Client: The target is the tRNA threonylcarbamoyladenosine biosynthesis protein TsaE from Chloroflexota: MPILDSRTLEFFSRSAEQTRRLGMRLGSLLEKGDVVWLQGDLGSGKTTLVQGIAQGWGSLDPVTSPTFVIVNMYRRPDQVNLYHLDAYRLQDATEAEDLDMELMLEQGALVVEWPERIAAALPEAYLKINMRWIADEQRGLVLLPQGERYDALIADFRRRVLGG

The starting nanobody is: QWQLVESGGGLVQAGGSLRLSCTASGFTVSDNFMGWYRQTAGNEREWVAFIRIHGTTNYADSVKGRFTISRDNAKNTVYLQMNSLKPEDTAVYYCAALKHGFGLTLHWGQGTPVTVSS

Here is the predicted structure of the unmutated complex.
Amino acid sequence: MPILDSRTLEFFSRSAEQTRRLGMRLGSLLEKGDVVWLQGDLGSGKTTLVQGIAQGWGSLDPVTSPTFVIVNMYRRPDQVNLYHLDAYRLQDATEAEDLDMELMLEQGALVVEWPERIAAALPEAYLKINMRWIADEQRGLVLLPQGERYDALIADFRRRVLGG
Amino acid sequence: QWQLVESGGGLVQAGGSLRLSCTASGFTVSDNFMGWYRQTAGNEREWVAFIRIHGTTNYADSVKGRFTISRDNAKNTVYLQMNSLKPEDTAVYYCAALKHGFGLTLHWGQGTPVTVSS
Repeated sequence: MPILDSRTLEFFSRSAEQTRRLGMRLGSLLEKGDVVWLQGDLGSGKTTLVQGIAQGWGSLDPVTSPTFVIVNMYRRPDQVNLYHLDAYRLQDATEAEDLDMELMLEQGALVVEWPERIAAALPEAYLKINMRWIADEQRGLVLLPQGERYDALIADFRRRVLGG
Repeated sequence: QWQLVESGGGLVQAGGSLRLSCTASGFTVSDNFMGWYRQTAGNEREWVAFIRIHGTTNYADSVKGRFTISRDNAKNTVYLQMNSLKPEDTAVYYCAALKHGFGLTLHWGQGTPVTVSS
């Protein structure tokens, strides 16, 4: 079984639409101050998942890759926004300090791609999502909570996805 | 094809109440981010309230404590309960849904006018 403990959740998505819908359900449970560690190689479906997350969040802005601009902001009508950071091109947490992520978390939620490069600059609590390509449009997703807030988030997510 | 039909607008005296309804067809309101906006002549539409897929809500500061957004999934309908109405609440009220599958665009209803007299 792919579950390592009661707080870890694994999904297999058969299509980009399923990946986006999974993101949509997850994004609807995110709150201000939440941090998502998003990991996976190119082609693993990260952008598709973030498109769903932004939709569930309630963002009016289209999702694009932030690799070259480093941070995108996806606005919500109440101005509690979703920030999308790609740390791939950052060398370490010192470079991340210029991004003022503390302010981002006061004003919204944060999704970080390649978070291990800047882990020291990020909160100790987060939801980790590992994505991998399987075949065609099929993707694997493993959700690993770190911290009490994210344990509760995963429990709620599991109930909504499995209980309908 | 998605349709949103607002109803419940009208003329009301200041301090009064109205309940707006928005009935959706072509999609399920509980699967979508839903909101209410309002517009006065010559101005852009102003966000009023939203309800997220799992049910959390938020409101513009100008209506907090007076307006409540809710939904009835069995009727595929979203409501805006408006209490303690003020003349500055006079506007055309629009229901909106965040359309998925082709990007993040709002789909609008036709609007329902609300007039609050002093």

Consultant: All structures and binding outcomes here are computed, not measured.

Client: Numbering sequentially along each chain, what does R52K in the binder's CDR2 do?

Consultant: It is predicted to bind worse, so the start remains the incumbent, the best design so far. Arg52 hydrogen-bonds to the backbone of target Gly27, Ser28, Leu30 and Trp57. The lysine variant has no reliable pose. It keeps the charge, but an amine probably cannot reproduce the spread of bonds from arginine's guanidinium group.

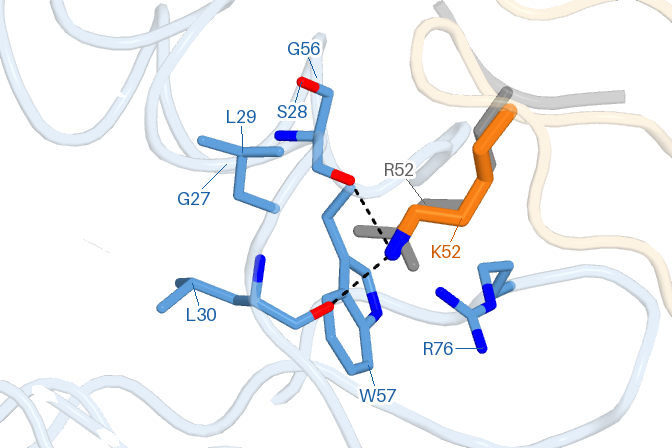
R52K near target Gly27, Ser28, Leu30 and Trp57, with the old side chain gray, the new one orange and target residues blue. These views use one predicted model apiece and draw its polar contacts as dashes; the discussion ignores those that don't recur across predictions.

Client: What about F33Y in CDR1?

Consultant: That variant is predicted to bind far worse. Phe33 rests against target Gly58 and Pro77, and with tyrosine the binder cannot be placed confidently. The added hydroxyl may lack room or a bonding partner.

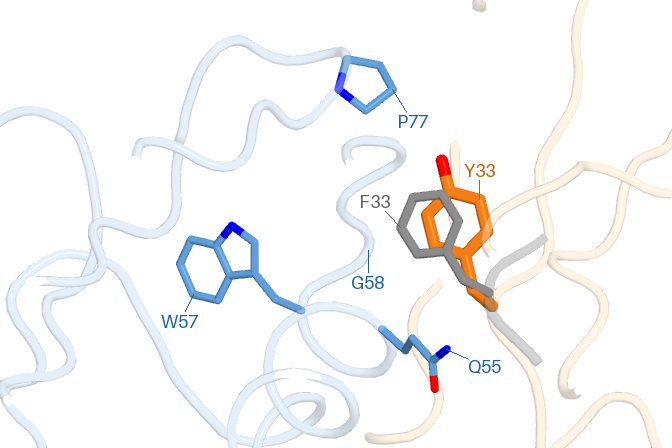
F33Y beside target Gly58 and Pro77.

Client: And L106T in CDR3?

Consultant: Predicted binding is much worse. Leu106 makes a nonpolar contact with target Leu60, which the shorter, more polar threonine probably cannot maintain, although the variant's pose is uncertain.

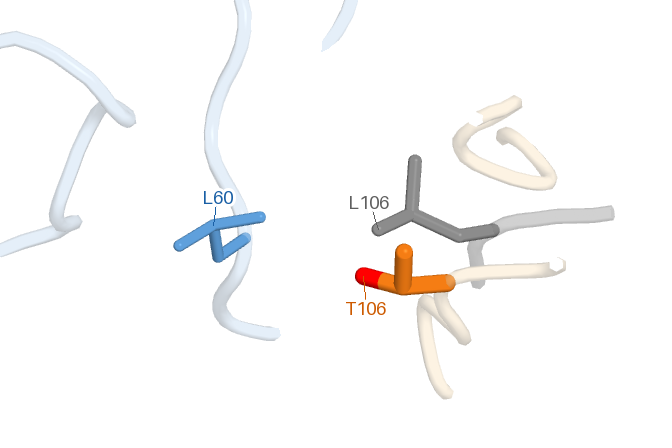
L106T next to target Leu60.

Client: How does R52T fare?

Consultant: It is predicted to bind far worse, with no dependable pose. Threonine lacks both the charge and the length that lysine retains, so the target backbone that Arg52 engages is presumably out of reach.

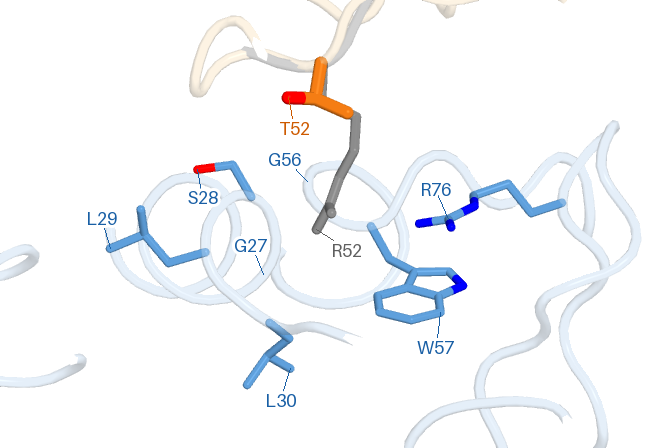
R52T laid onto the earlier design's pose, near target Gly27, Ser28, Leu30 and Trp57.

Client: What happens with L104N in CDR3?

Consultant: This variant is predicted to bind better and becomes the incumbent. Leu104 lies against target Ala54, Gln55, Ser59 and Asp61, whereas Asn104 hydrogen-bonds to the backbone of target Ser59, Leu60 and Asp61 and touches Pro62. An amide seems to suit this loop's polar backbone. Elsewhere, binder Arg52 settles against target Trp57, and binder Leu98 trades target Gly58 for Leu60.

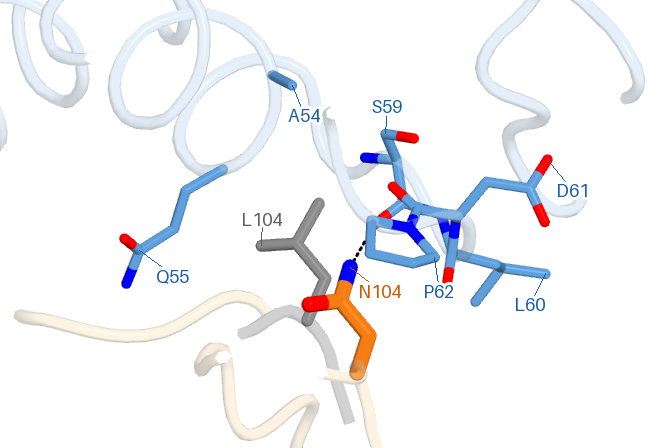
L104N along target Ser59, Leu60, Asp61 and Pro62.

Client: And F50W in CDR2?

Consultant: Against the new incumbent, it is predicted to bind far worse. Phe50 fits against the target's Arg76, Pro77 and Asp78. Tryptophan may be too bulky for that loop, though there is no trustworthy pose to confirm it.

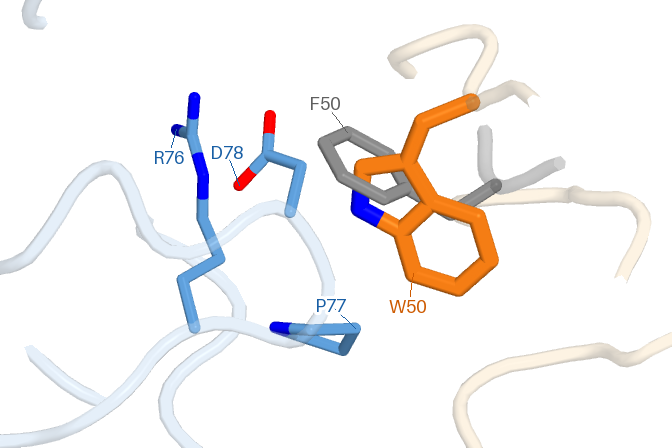
F50W beside target Arg76, Pro77 and Asp78.

Client: What does F33K do?

Consultant: The variant is predicted to bind much worse, and its placement is unresolved. A flexible, charged chain is probably a poor substitute for the flat ring lying on target Gly58 and Pro77.

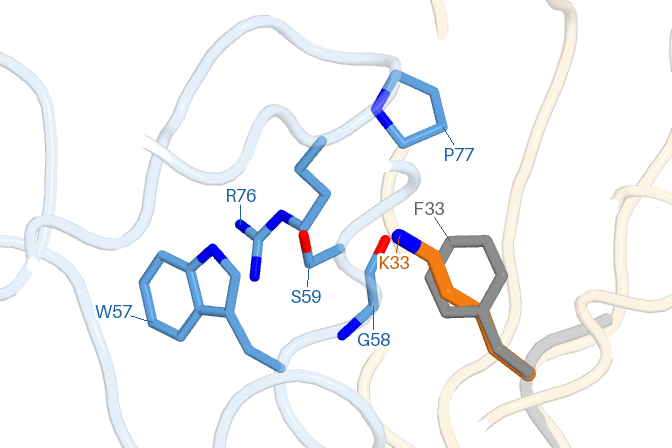
F33K overlaid on the earlier design's pose, near target Gly58, Arg76 and Pro77.

Client: And F33N?

Consultant: It too is predicted to bind far worse, without a reliable pose. Small, polar asparagine likely gives up the ring's contact with target Gly58 and Pro77. Together with tyrosine and lysine, this suggests a site that prefers an entirely nonpolar ring.

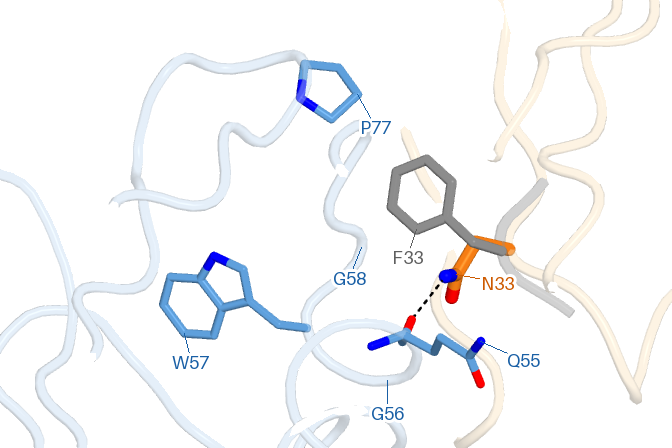
F33N near target Trp57, Gly58 and Pro77.

Client: How about F50E?

Consultant: Binding is predicted to be far worse, and no convincing pose emerges. Glutamate removes the aromatic surface facing target Arg76, Pro77 and Asp78. Any attraction to Arg76 may be offset by repulsion from Asp78.

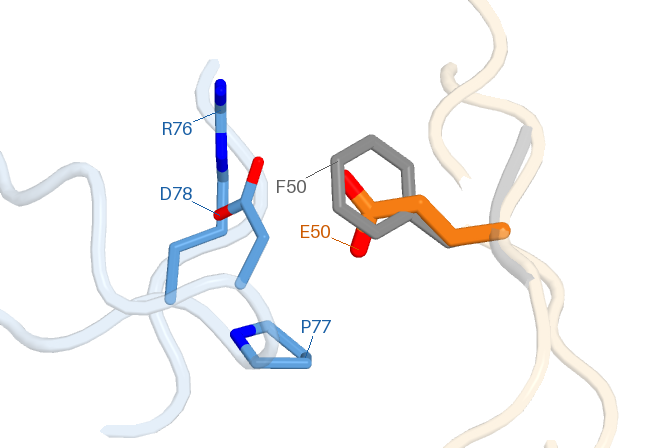
F50E laid onto the earlier design's pose, beside target Arg76, Pro77 and Asp78.

Client: What comes of H100Y in CDR3?

Consultant: It is predicted to bind better and joins L104N in the incumbent. His100 touches only target Gln55. Tyr100 keeps that contact, extends to target Arg20 and Gln51, and hydrogen-bonds to Gln51. The longer aromatic side chain, with its polar tip, plausibly covers more of this surface.

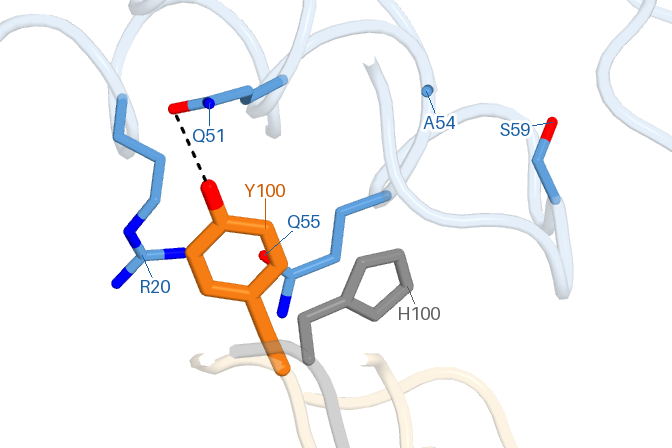
H100Y among target Arg20, Gln51 and Gln55.

Client: And N58D in CDR2?

Consultant: This variant is predicted to bind far worse. Asn58 hydrogen-bonds to target Asp78. The new pose is uncertain, but aspartate would replace a hydrogen-bond donor with a negative charge facing another.

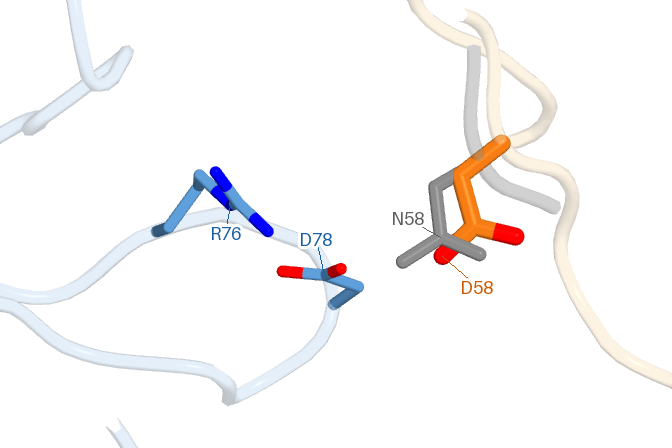
N58D near target Arg76 and Asp78.

Client: What about I53K, also in CDR2?

Consultant: Much worse binding is predicted, with no settled pose. Ile53 leans on target Met24 while its backbone hydrogen-bonds to target Ser28. Lysine probably matches that nonpolar contact poorly, and may bring its charge close to Arg25 on the same target helix.

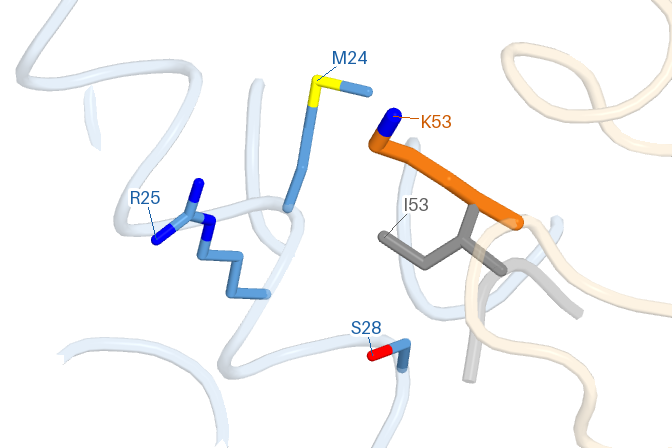
I53K beside target Met24, Arg25 and Ser28.

Client: How does the neighboring change, H54R, fare?

Consultant: It is predicted to bind far worse. His54 contacts target Arg25, Ser28, Leu29 and Arg160. Arg54 bonds to the backbone of target Leu29 and forms a salt bridge with Glu31, but approaches the target's positive Arg149. The pose shifts, and binder Phe33 and Arg52 lose their packing against target Pro77 and Ser28, respectively. The salt bridge apparently cannot pay for that disruption.

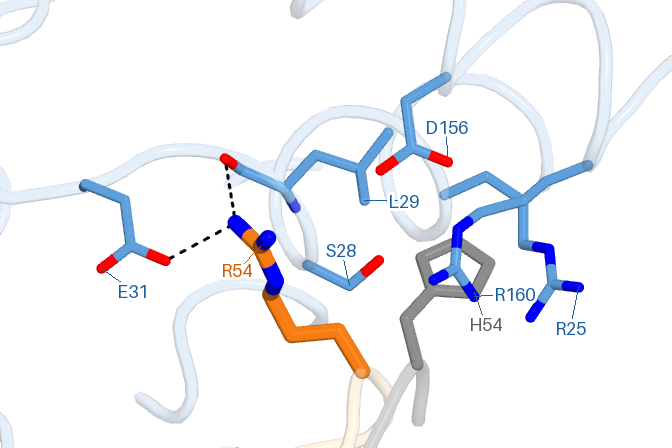
H54R among target Arg25, Leu29, Glu31 and Arg160.

Client: What does Y100S do?

Consultant: It is predicted to bind worse, so Tyr100 stays. Serine only grazes target Gln55 and gives up Arg20 and Gln51, which supports a role for tyrosine's reach. Binder Leu98 and Asn104 pick up contacts with target Gly58 and Leu60, respectively, while binder His54 loses its hold on target Arg25.

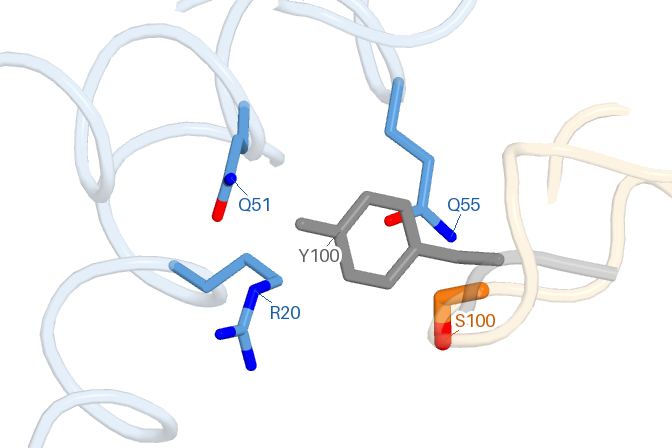
Y100S near target Arg20, Gln51 and Gln55.

Client: And R52W?

Consultant: Predicted binding is far worse. In the incumbent, Arg52 bonds to the backbone of target Gly27, Ser28 and Leu30 and forms a salt bridge with Glu31. Tryptophan yields no credible pose; its rigid, neutral ring presumably cannot supply that network.

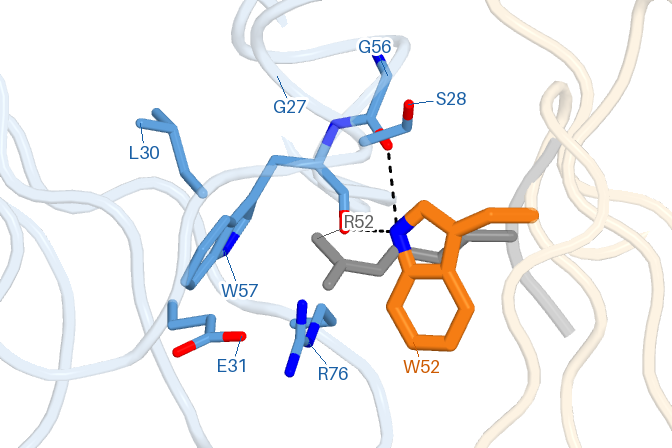
R52W among target Gly27, Ser28, Leu30 and Glu31.

Client: What happens with H54A?

Consultant: The variant is predicted to bind better and becomes the incumbent. Ala54 gives up histidine's contacts with target Arg25 but still touches Ser28 and Leu29. Its backbone keeps a hydrogen bond to target Ser28 and adds one to Arg160, while binder Thr56 gains a bond to the backbone of target Ser28. A small side chain may let CDR2 sit more snugly.

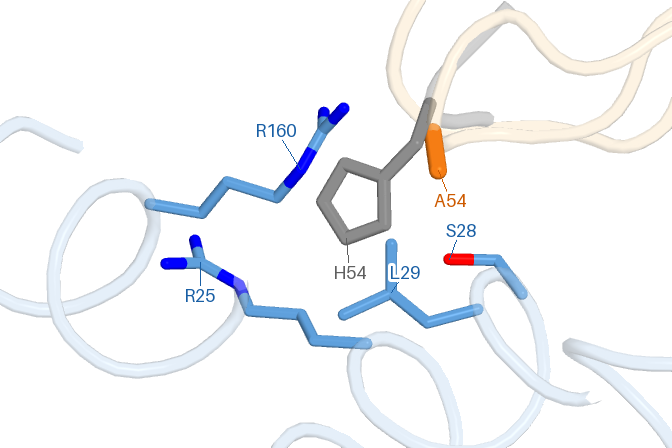
H54A beside target Arg25, Ser28, Leu29 and Arg160.

Client: How does N58D fare on this incumbent?

Consultant: Again it is predicted to bind far worse. Here the modelled Asp58 sits close to target Asp78, with like charges in place of asparagine's hydrogen bond. That supports repulsion as the explanation in both backgrounds.

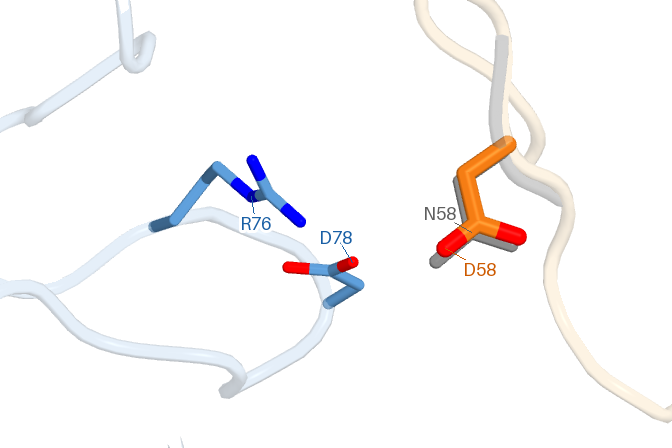
N58D beside target Arg76 and Asp78.

Client: And F50D?

Consultant: It is predicted to bind much worse and cannot be placed reliably. Phe50 now rests against target Arg76 and Asp78, and aspartate would remove that contact while adding charge near Asp78. With glutamate and tryptophan also disfavored, both ring character and size seem to matter.

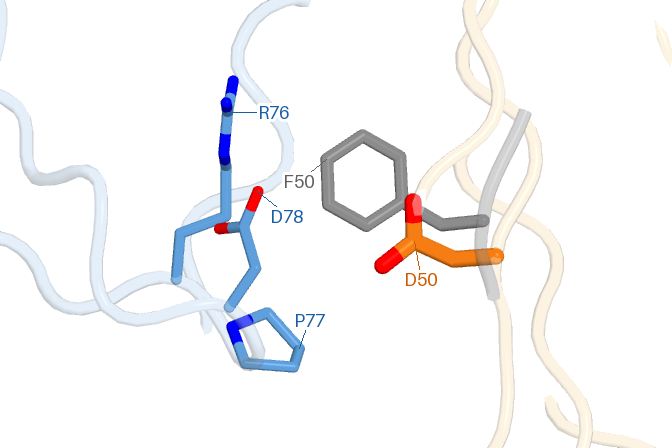
F50D near target Arg76, Pro77 and Asp78.

Client: Which design comes out best overall?

Consultant: The one carrying H54A+H100Y+L104N, which is predicted to bind far better than the start, with a confidently modelled interface: QWQLVESGGGLVQAGGSLRLSCTASGFTVSDNFMGWYRQTAGNEREWVAFIRIAGTTNYADSVKGRFTISRDNAKNTVYLQMNSLKPEDTAVYYCAALKYGFGNTLHWGQGTPVTVSS

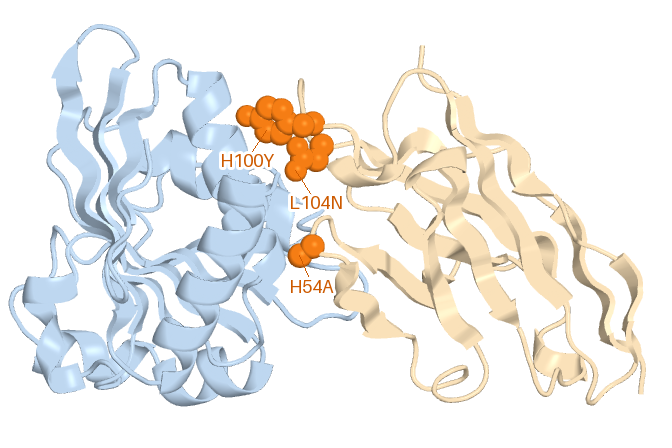
The whole final complex, with the target pale blue, the binder pale orange and the side chains of H54A+H100Y+L104N as orange spheres.

Client: What does this target want from a binder?

Consultant: The predictions favor phenylalanine at binder position 33, against target Gly58 and Pro77, and at 50, against target Arg76 and Asp78. They favor nonpolar side chains at 53 and 106, with isoleucine on target Met24 and leucine on target Leu60. Binder Trp47 and Leu98 also make contacts, but no variant tests them.

The polar partners they favor are binder Arg52 for the target backbone around Gly27 to Leu30, Asn58 for target Asp78, and Asn104 for the loop backbone at target Asp61. Position 54 does best with small alanine, and 100 with tyrosine. In the final model, Tyr100 touches only target Gln55 and Asn104 bonds only to target Asp61, so their other contacts are less certain.

The predictions disfavor replacing binder Arg52, even with lysine, placing acids at 50 or 58, adding positive charge at 33, 53 or 54, enlarging either phenylalanine, and putting small polar residues at 33, 100 or 106.